# Side-chain replacements in a nanobody against CEACAM7

The target is the Ig-like V-type domain of the human cell adhesion molecule CEACAM7.

Target sequence: TNIDVVPFNVAEGKEVLLVVHNESQNLYGYNWYKGERVHANYRIIGYVKNISQENAPGPAHNGRETIYPNGTLLIQNVTHNDAGIYTLHVIKENLVNEEVTRQFYVF

Starting nanobody, numbered sequentially along the chain: QLQLVESGGGLVQAGGSLRLSCTASGSTYLMGWFRQGPGKEREFVAVIDGDGGLRYYVDSVKGRFTISRDNAKNTLYLQMNSLKSEDTAVYYCAATGKSDRSGRKYWGKGTRVTVSS

Structure prediction before any mutation:
Amino acid sequence: TNIDVVPFNVAEGKEVLLVVHNESQNLYGYNWYKGERVHANYRIIGYVKNISQENAPGPAHNGRETIYPNGTLLIQNVTHNDAGIYTLHVIKENLVNEEVTRQFYVF
Amino acid sequence: QLQLVESGGGLVQAGGSLRLSCTASGSTYLMGWFRQGPGKEREFVAVIDGDGGLRYYVDSVKGRFTISRDNAKNTLYLQMNSLKSEDTAVYYCAATGKSDRSGRKYWGKGTRVTVSS
């Protein structure tokens, strides 16, 4: 799984996309976390494949984040506190999973 | 070494309910239930993430089974309602470790559920 950050340096008040490229055929869902690690208290928002309520906001969600079916994360109205590392947790069948990190900066 | 111990299996009439439990010896990220019917391969039933925000079910149990967890007790649950004879199987608890980036899976020994008609 690869992630492109658009833009890498985002102006305060603007938006950033963490664009996900995933070829998995056996996906169950995605979770985004603030920070370097998968930790339940820092889950921002998740996507659950093939259910009526696909979005799963977490404890770190603050209403500015949107997740798309391909796992892409949009953060709107970015603040300096949003800068830093984000972890994508990709959840597949048979509990197969992977973690990928990316970061962006705010000016 | 993470250990998982299931309980709550038994004999139940079709249409009835049963609650399975699985206690882990330590903290986990993903936890799930799988089952193996007679002469069949093990199949996925449900999965839950660390805070319970992501829950995913195989279509055949959707609306009848509810996965949940209590992290203070390191315990996973499966509430099974409206049971059918096709739900007869050995049910296995599975989990990934909290700090295990390798994705290593741990399995319990299973608990047998028999649904009579």

All structures and binding effects described here are computed, not measured.

## Lys105Arg

Q: Binder Lys105 hydrogen-bonds to the backbone of target Asn94 and rests against Leu95. Is Lys105Arg worth making?

A: Not for binding; little change is expected. Arginine keeps both contacts and adds packing against target Asn94, so the two long, positive side chains seem interchangeable. The starting design remains the template, the best design so far.

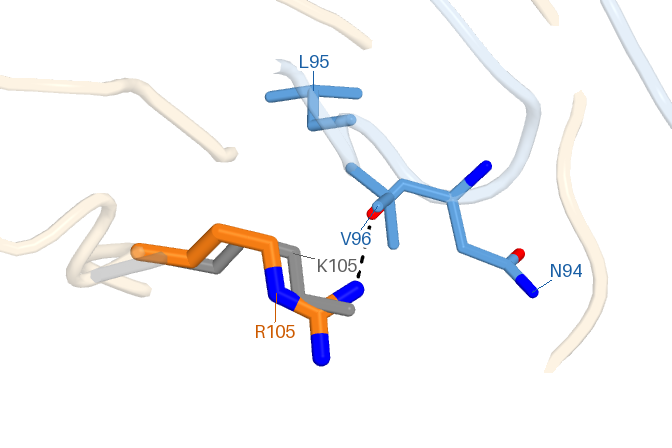
Lys105Arg, with the old side chain gray, the new one orange, and target Asn94, Leu95 and Val96 blue. These views use one predicted model apiece and draw its polar contacts as dashes; the discussion ignores those that don't recur across predictions.

## Leu54Lys

Q: Binder Leu54 nestles against target Gly29, Val48 and Ile91. Is the Leu54Lys mutant worth pursuing?

A: No, it is predicted to bind far worse. It has no reliable docking position, probably because this largely nonpolar patch accommodates a charge poorly. The template stays.

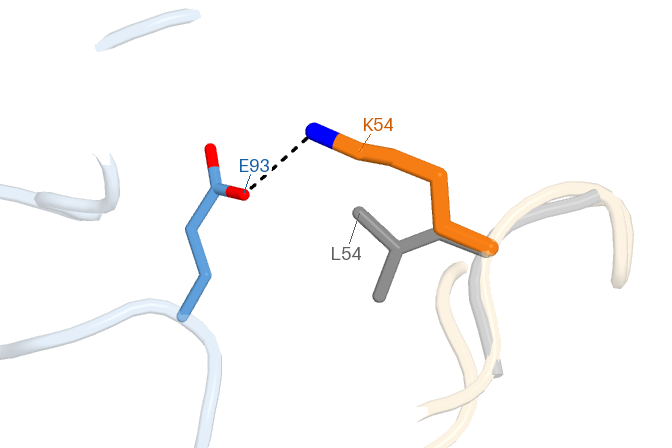
Leu54Lys near target Glu93, with the old binder laid onto the new pose.

## Leu54Phe/Thr96Leu/Lys105Arg

Q: Binder Leu54 touches target Gly29, Val48 and Ile91, while binder Thr96 and Lys105 both meet target Leu95. Does Leu54Phe/Thr96Leu/Lys105Arg favor or disfavor binding?

A: It favors predicted binding and becomes the template. Phe54 keeps leucine's partners and also reaches target Tyr28 and Asn31. Leu96 only grazes the target, and Arg105 keeps the backbone hydrogen bond. Broader coverage by the ring may explain the gain, but this mutant alone cannot assign the credit.

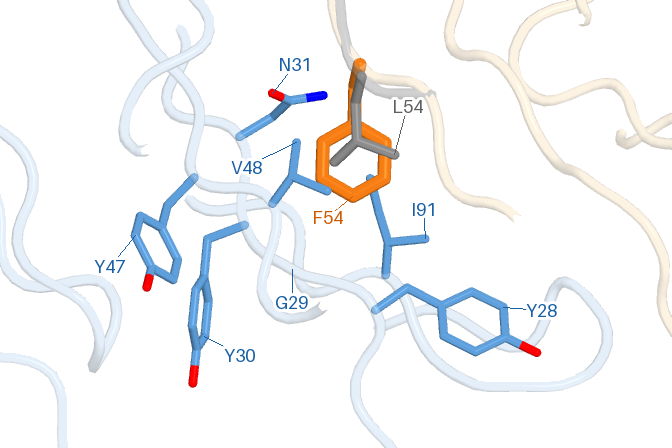
Leu54Phe among target Tyr28, Gly29, Asn31, Val48 and Ile91.

## Phe54Leu/Arg104Tyr

Q: Binder Phe54 covers the patch around target Val48, while binder Arg104 has no lasting contact. Does Phe54Leu/Arg104Tyr improve recognition?

A: No, predicted recognition worsens greatly, and the template stays. The placement is too uncertain to read contacts from, and either replacement could be responsible.

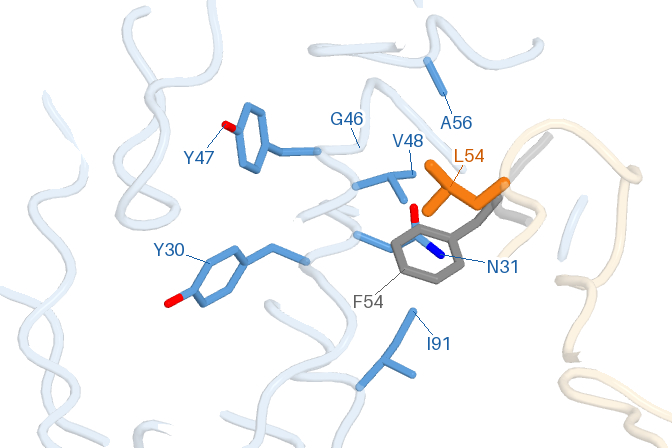
Phe54Leu with target Asn31, Val48 and Ile91.

## Ser99Tyr

Q: Binder Ser99 makes no consistent contact with the target. Does Ser99Tyr do anything to binding?

A: Not really; it is predicted to be neutral. Tyrosine also fails to engage the target, and small contact shifts elsewhere bring no net benefit. The template is unchanged.

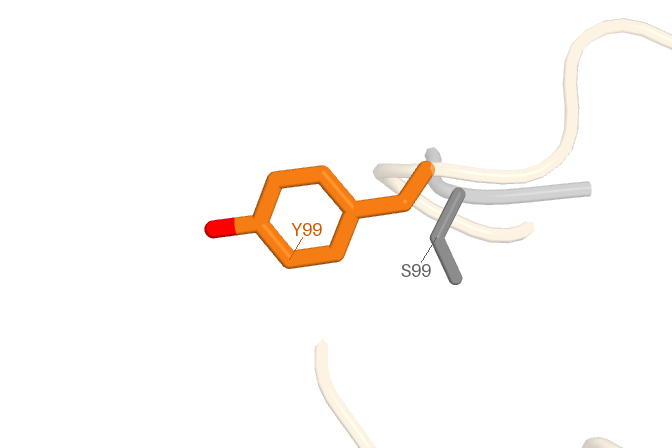
Ser99Tyr, with no target residue close enough to draw.

## Phe54Leu/Arg55Thr/Leu96Thr

Q: Binder Phe54 presses on target Val48, which binder Arg55 merely brushes, and binder Leu96 skims target Leu95 and Asn97. Would Phe54Leu/Arg55Thr/Leu96Thr help or hurt?

A: It is predicted to hurt badly and is set aside. Both threonines make only glancing contacts, while Leu54 falls short of target Tyr28 and Asn31. The missing ring is a plausible cause, though it is not isolated here.

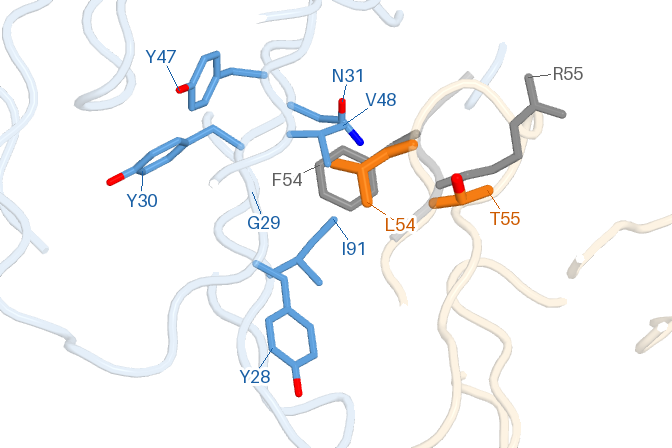
Phe54Leu and Arg55Thr with target Tyr28, Asn31, Val48 and Ile91.

## Phe54Leu

Q: Binder Phe54 spans target Tyr28, Gly29, Asn31, Val48 and Ile91. Is Phe54Leu worth making by itself?

A: Probably not; binding is predicted to fall steeply, and no dependable pose emerges. This single replacement shows that the template relies on Phe54, which is kept. A flat ring probably covers these target strands better than a smaller, branched side chain.

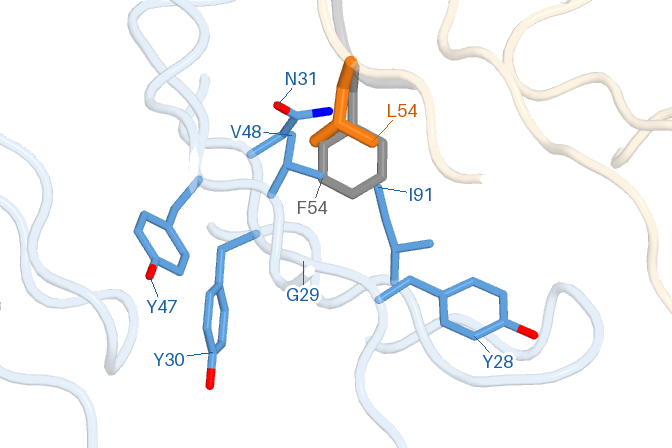
Phe54Leu beside target Tyr28, Gly29, Asn31, Val48 and Ile91.

## Phe54Leu/Leu96Arg/Lys98Arg

Q: Binder Phe54 lies on those same strands, Leu96 lightly meets target Leu95 and Asn97, and binder Lys98 has no regular partner. Is Phe54Leu/Leu96Arg/Lys98Arg worth pursuing?

A: No, its computed binding is far worse, so the template stays. Arg96 hydrogen-bonds to target Asn97, and Arg98 grazes target Val38, His39 and Ala40. These additions apparently cannot make up for losing the ring.

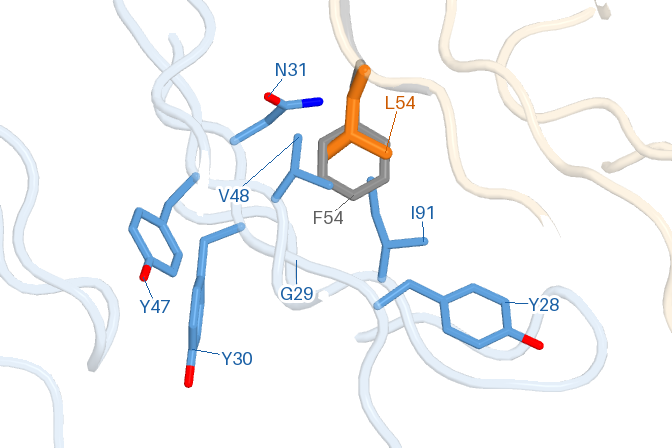
Phe54Leu facing target Tyr28, Gly29, Val48 and Ile91.

## Gly50Ala/Ser99Tyr

Q: Binder Gly50 just reaches target Ala40, and binder Ser99 has no stable contact. Does Gly50Ala/Ser99Tyr favor or disfavor binding?

A: It slightly favors predicted binding, and both replacements enter the template. Ala50 still only brushes target Ala40 and Tyr99 remains unengaged, so the contacts do not explain the gain. Ser99Tyr alone is neutral, which points to alanine or the combination, perhaps through a stiffer loop.

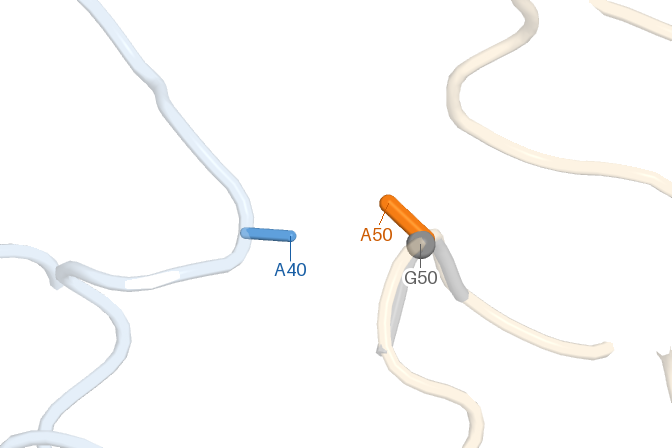
Gly50Ala next to target Ala40.

## Gly53Ser/Leu96Arg/Arg105Lys

Q: Binder Gly53 skims target Arg43 and Ala56, binder Leu96 is marginal to the interface, and binder Arg105 bonds to the backbone of target Asn94. Does Gly53Ser/Leu96Arg/Arg105Lys improve recognition?

A: No, modelled recognition worsens, and the template stays. Ser53 hydrogen-bonds to target Arg43, Arg96 to the backbone of target Asn94 and Leu95, and Lys105 to target Asn94. However, binder Asp49 loses its salt bridge to target Arg43, and binder Phe34 loses its packing. The new bonds may come at the cost of more useful contacts.

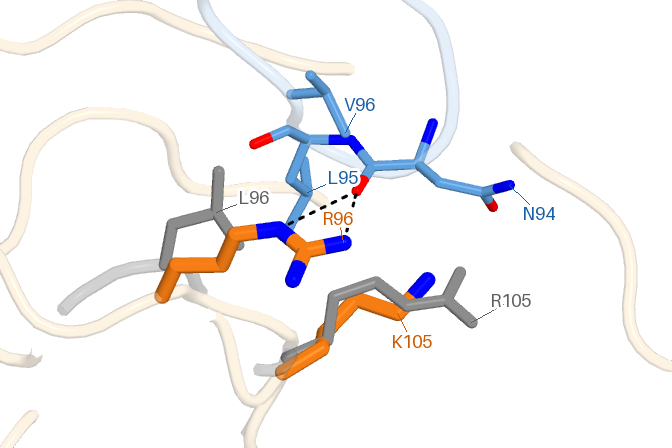
Arg105Lys and Leu96Arg near target Asn94, Leu95 and Val96, with the old binder laid onto the new pose.

## Phe54Leu on the Ala50/Tyr99 template

Q: Binder Phe54 still contacts target Tyr28, Gly29, Asn31, Val48 and Ile91. Does Phe54Leu affect binding in this setting?

A: Yes, it is predicted to weaken it sharply. Leucine retains only target Val48 and Ile91, again suggesting that it covers too little of the patch. The template keeps Phe54.

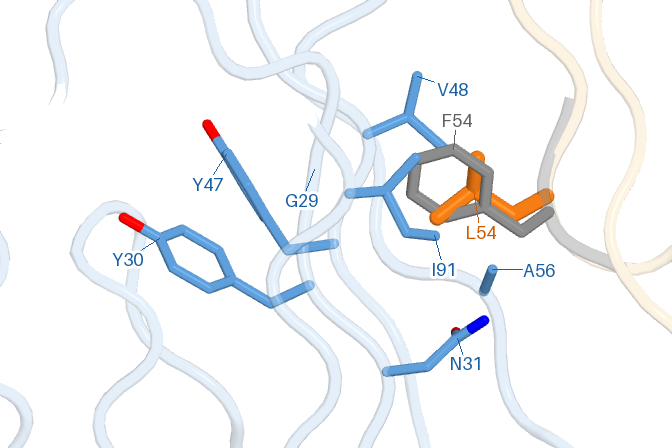
Phe54Leu near target Gly29, Asn31, Val48 and Ile91.

## Tyr56Trp

Q: Binder Tyr56 leans on target Tyr28 and Asn50. Would Tyr56Trp help or hurt the interaction?

A: It is predicted to help slightly, and the mutant becomes the template. Tryptophan lies against target Tyr28 and Val48 and hydrogen-bonds to the backbone of Lys49. Its larger ring system, which carries an NH donor, may suit this mix of nonpolar surface and accessible backbone.

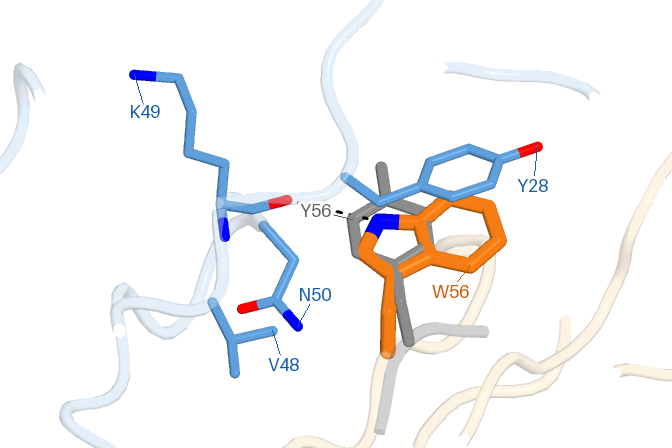
Tyr56Trp with target Tyr28, Val48, Lys49 and Asn50.

## Trp56Tyr/Arg105Lys

Q: Binder Trp56 and Arg105 hydrogen-bond to the target backbone at Lys49 and Asn94, respectively. Is Trp56Tyr/Arg105Lys worth making?

A: Not for binding, which is expected to stay about the same, so the template stands. Tyr56 returns to target Tyr28 and Asn50, and Lys105 preserves arginine's contacts. This suggests that any advantage of tryptophan over tyrosine is small.

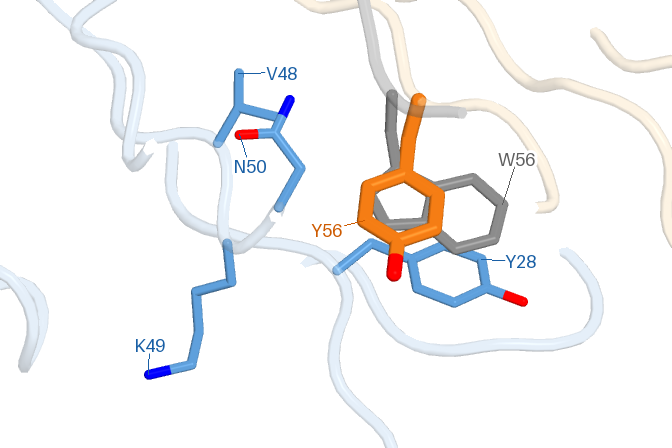
Trp56Tyr with target Tyr28, Val48, Lys49 and Asn50.

## Asp51Tyr

Q: Binder Asp51 forms a salt bridge with target Arg43 and touches Pro59. Is the Asp51Tyr mutant worth pursuing?

A: No, it is predicted to bind far worse and cannot be placed with confidence. Tyrosine removes the negative charge facing target Arg43 and adds bulk, and either could explain the drop. The template keeps Asp51.

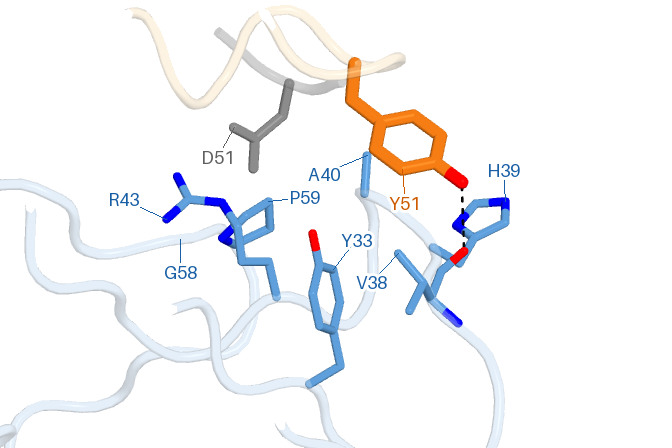
Asp51Tyr among target Val38, Ala40, Arg43 and Pro59.

## Phe54Leu on the Trp56 template

Q: Binder Phe54 now shares target Tyr28 and Val48 with binder Trp56. Does Phe54Leu favor or disfavor binding here?

A: It strongly disfavors predicted binding and leaves the pose uncertain. The nearby tryptophan apparently cannot stand in for Phe54, so the template is unchanged.

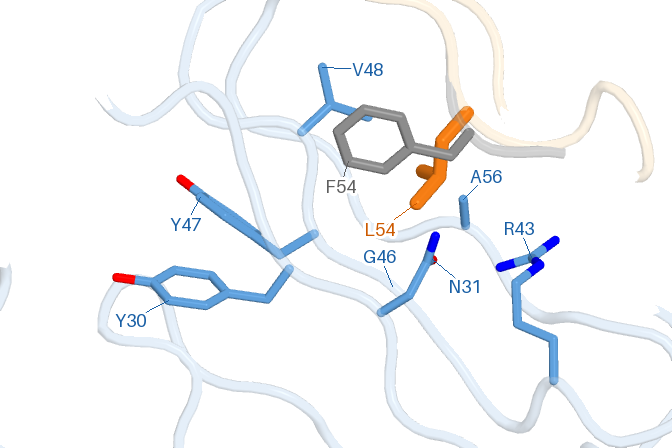
Phe54Leu with target Asn31, Arg43, Val48 and Ala56.

## Phe54Met

Q: Binder Phe54 reaches across target Tyr28, Gly29, Asn31, Val48 and Ile91. Does Phe54Met improve recognition?

A: No, computed recognition is far poorer, and the template stays. Methionine keeps target Asn31 and Val48 but trades the other partners for Tyr30, Gly46, Tyr47 and Ala56. Being nonpolar seems insufficient; the shape and rigidity of the ring probably matter.

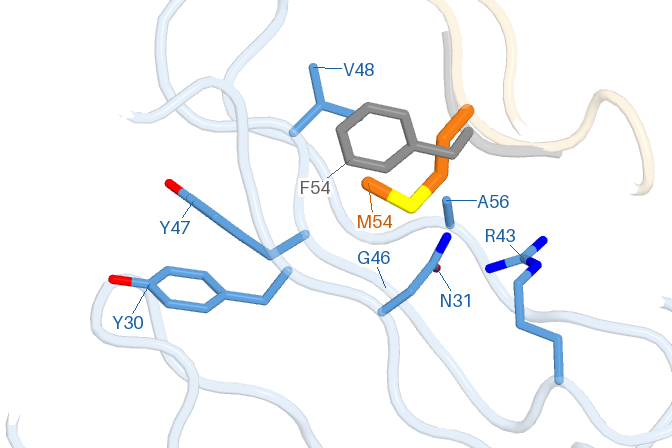
Phe54Met with target Tyr30, Asn31, Gly46, Tyr47, Val48 and Ala56.

## Trp56Ile

Q: Binder Trp56 covers target Tyr28 and Val48 and bonds to the backbone of Lys49. Does Trp56Ile do anything to binding?

A: Yes, it greatly weakens predicted binding and is not kept. Isoleucine touches target Tyr28, Val48 and Asn50 without the hydrogen bond. Tyrosine also lacks that bond yet does nearly as well as tryptophan, so losing the aromatic surface is the likelier cause.

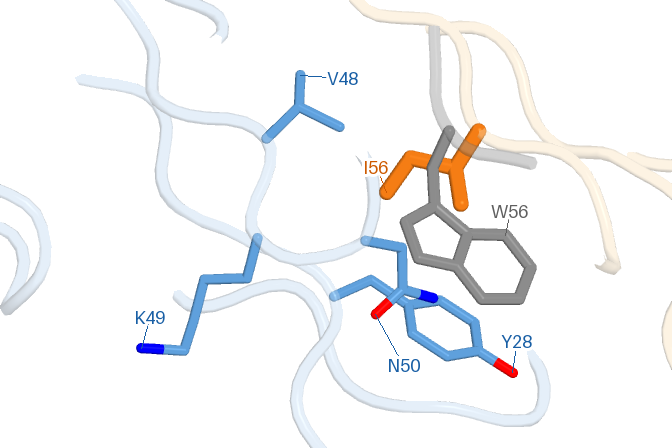
Trp56Ile with target Tyr28, Val48, Lys49 and Asn50.

## What CEACAM7 wants from a binder

The best design carries Gly50Ala/Leu54Phe/Tyr56Trp/Thr96Leu/Ser99Tyr/Lys105Arg. It is predicted to bind far better than the starting nanobody, with a confidently modelled interface.

Final sequence: QLQLVESGGGLVQAGGSLRLSCTASGSTYLMGWFRQGPGKEREFVAVIDADGGFRWYVDSVKGRFTISRDNAKNTLYLQMNSLKSEDTAVYYCAALGKYDRSGRRYWGKGTRVTVSS

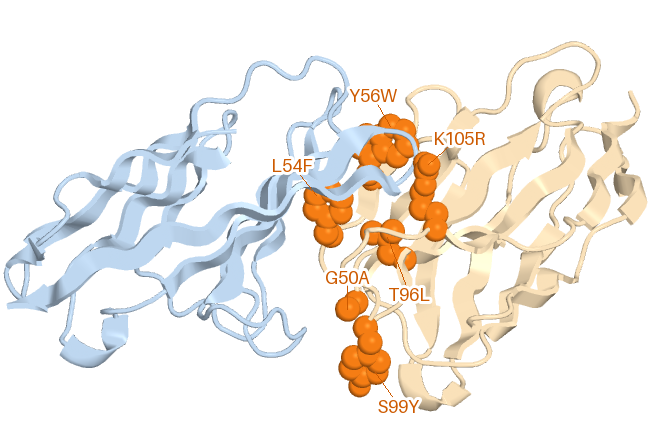
The final complex, with the target pale blue, the binder pale orange and side chains that differ from the start as orange spheres.

The predictions favor aromatic side chains on the target strands around Tyr28 and Val48. Binder position 54 does best with phenylalanine, while leucine, methionine and lysine fare poorly. Position 56 accepts tryptophan or, nearly as well, tyrosine, but not isoleucine.

They also favor negative charge facing target Arg43. Binder Asp51 and Asp49 both form salt bridges there, although only Asp51 is tested directly. At the other side of the interface, binder Leu30, Phe44 and Val47 surround target Leu95, and either arginine or lysine at binder position 105 bonds to the backbone of target Asn94.

Binder Ala50, Leu96 and Tyr99 are carried along with little direct contact and no isolated benefit. Above all, the predictions argue against giving up an interface ring or a salt bridge to target Arg43, even when new hydrogen bonds appear elsewhere.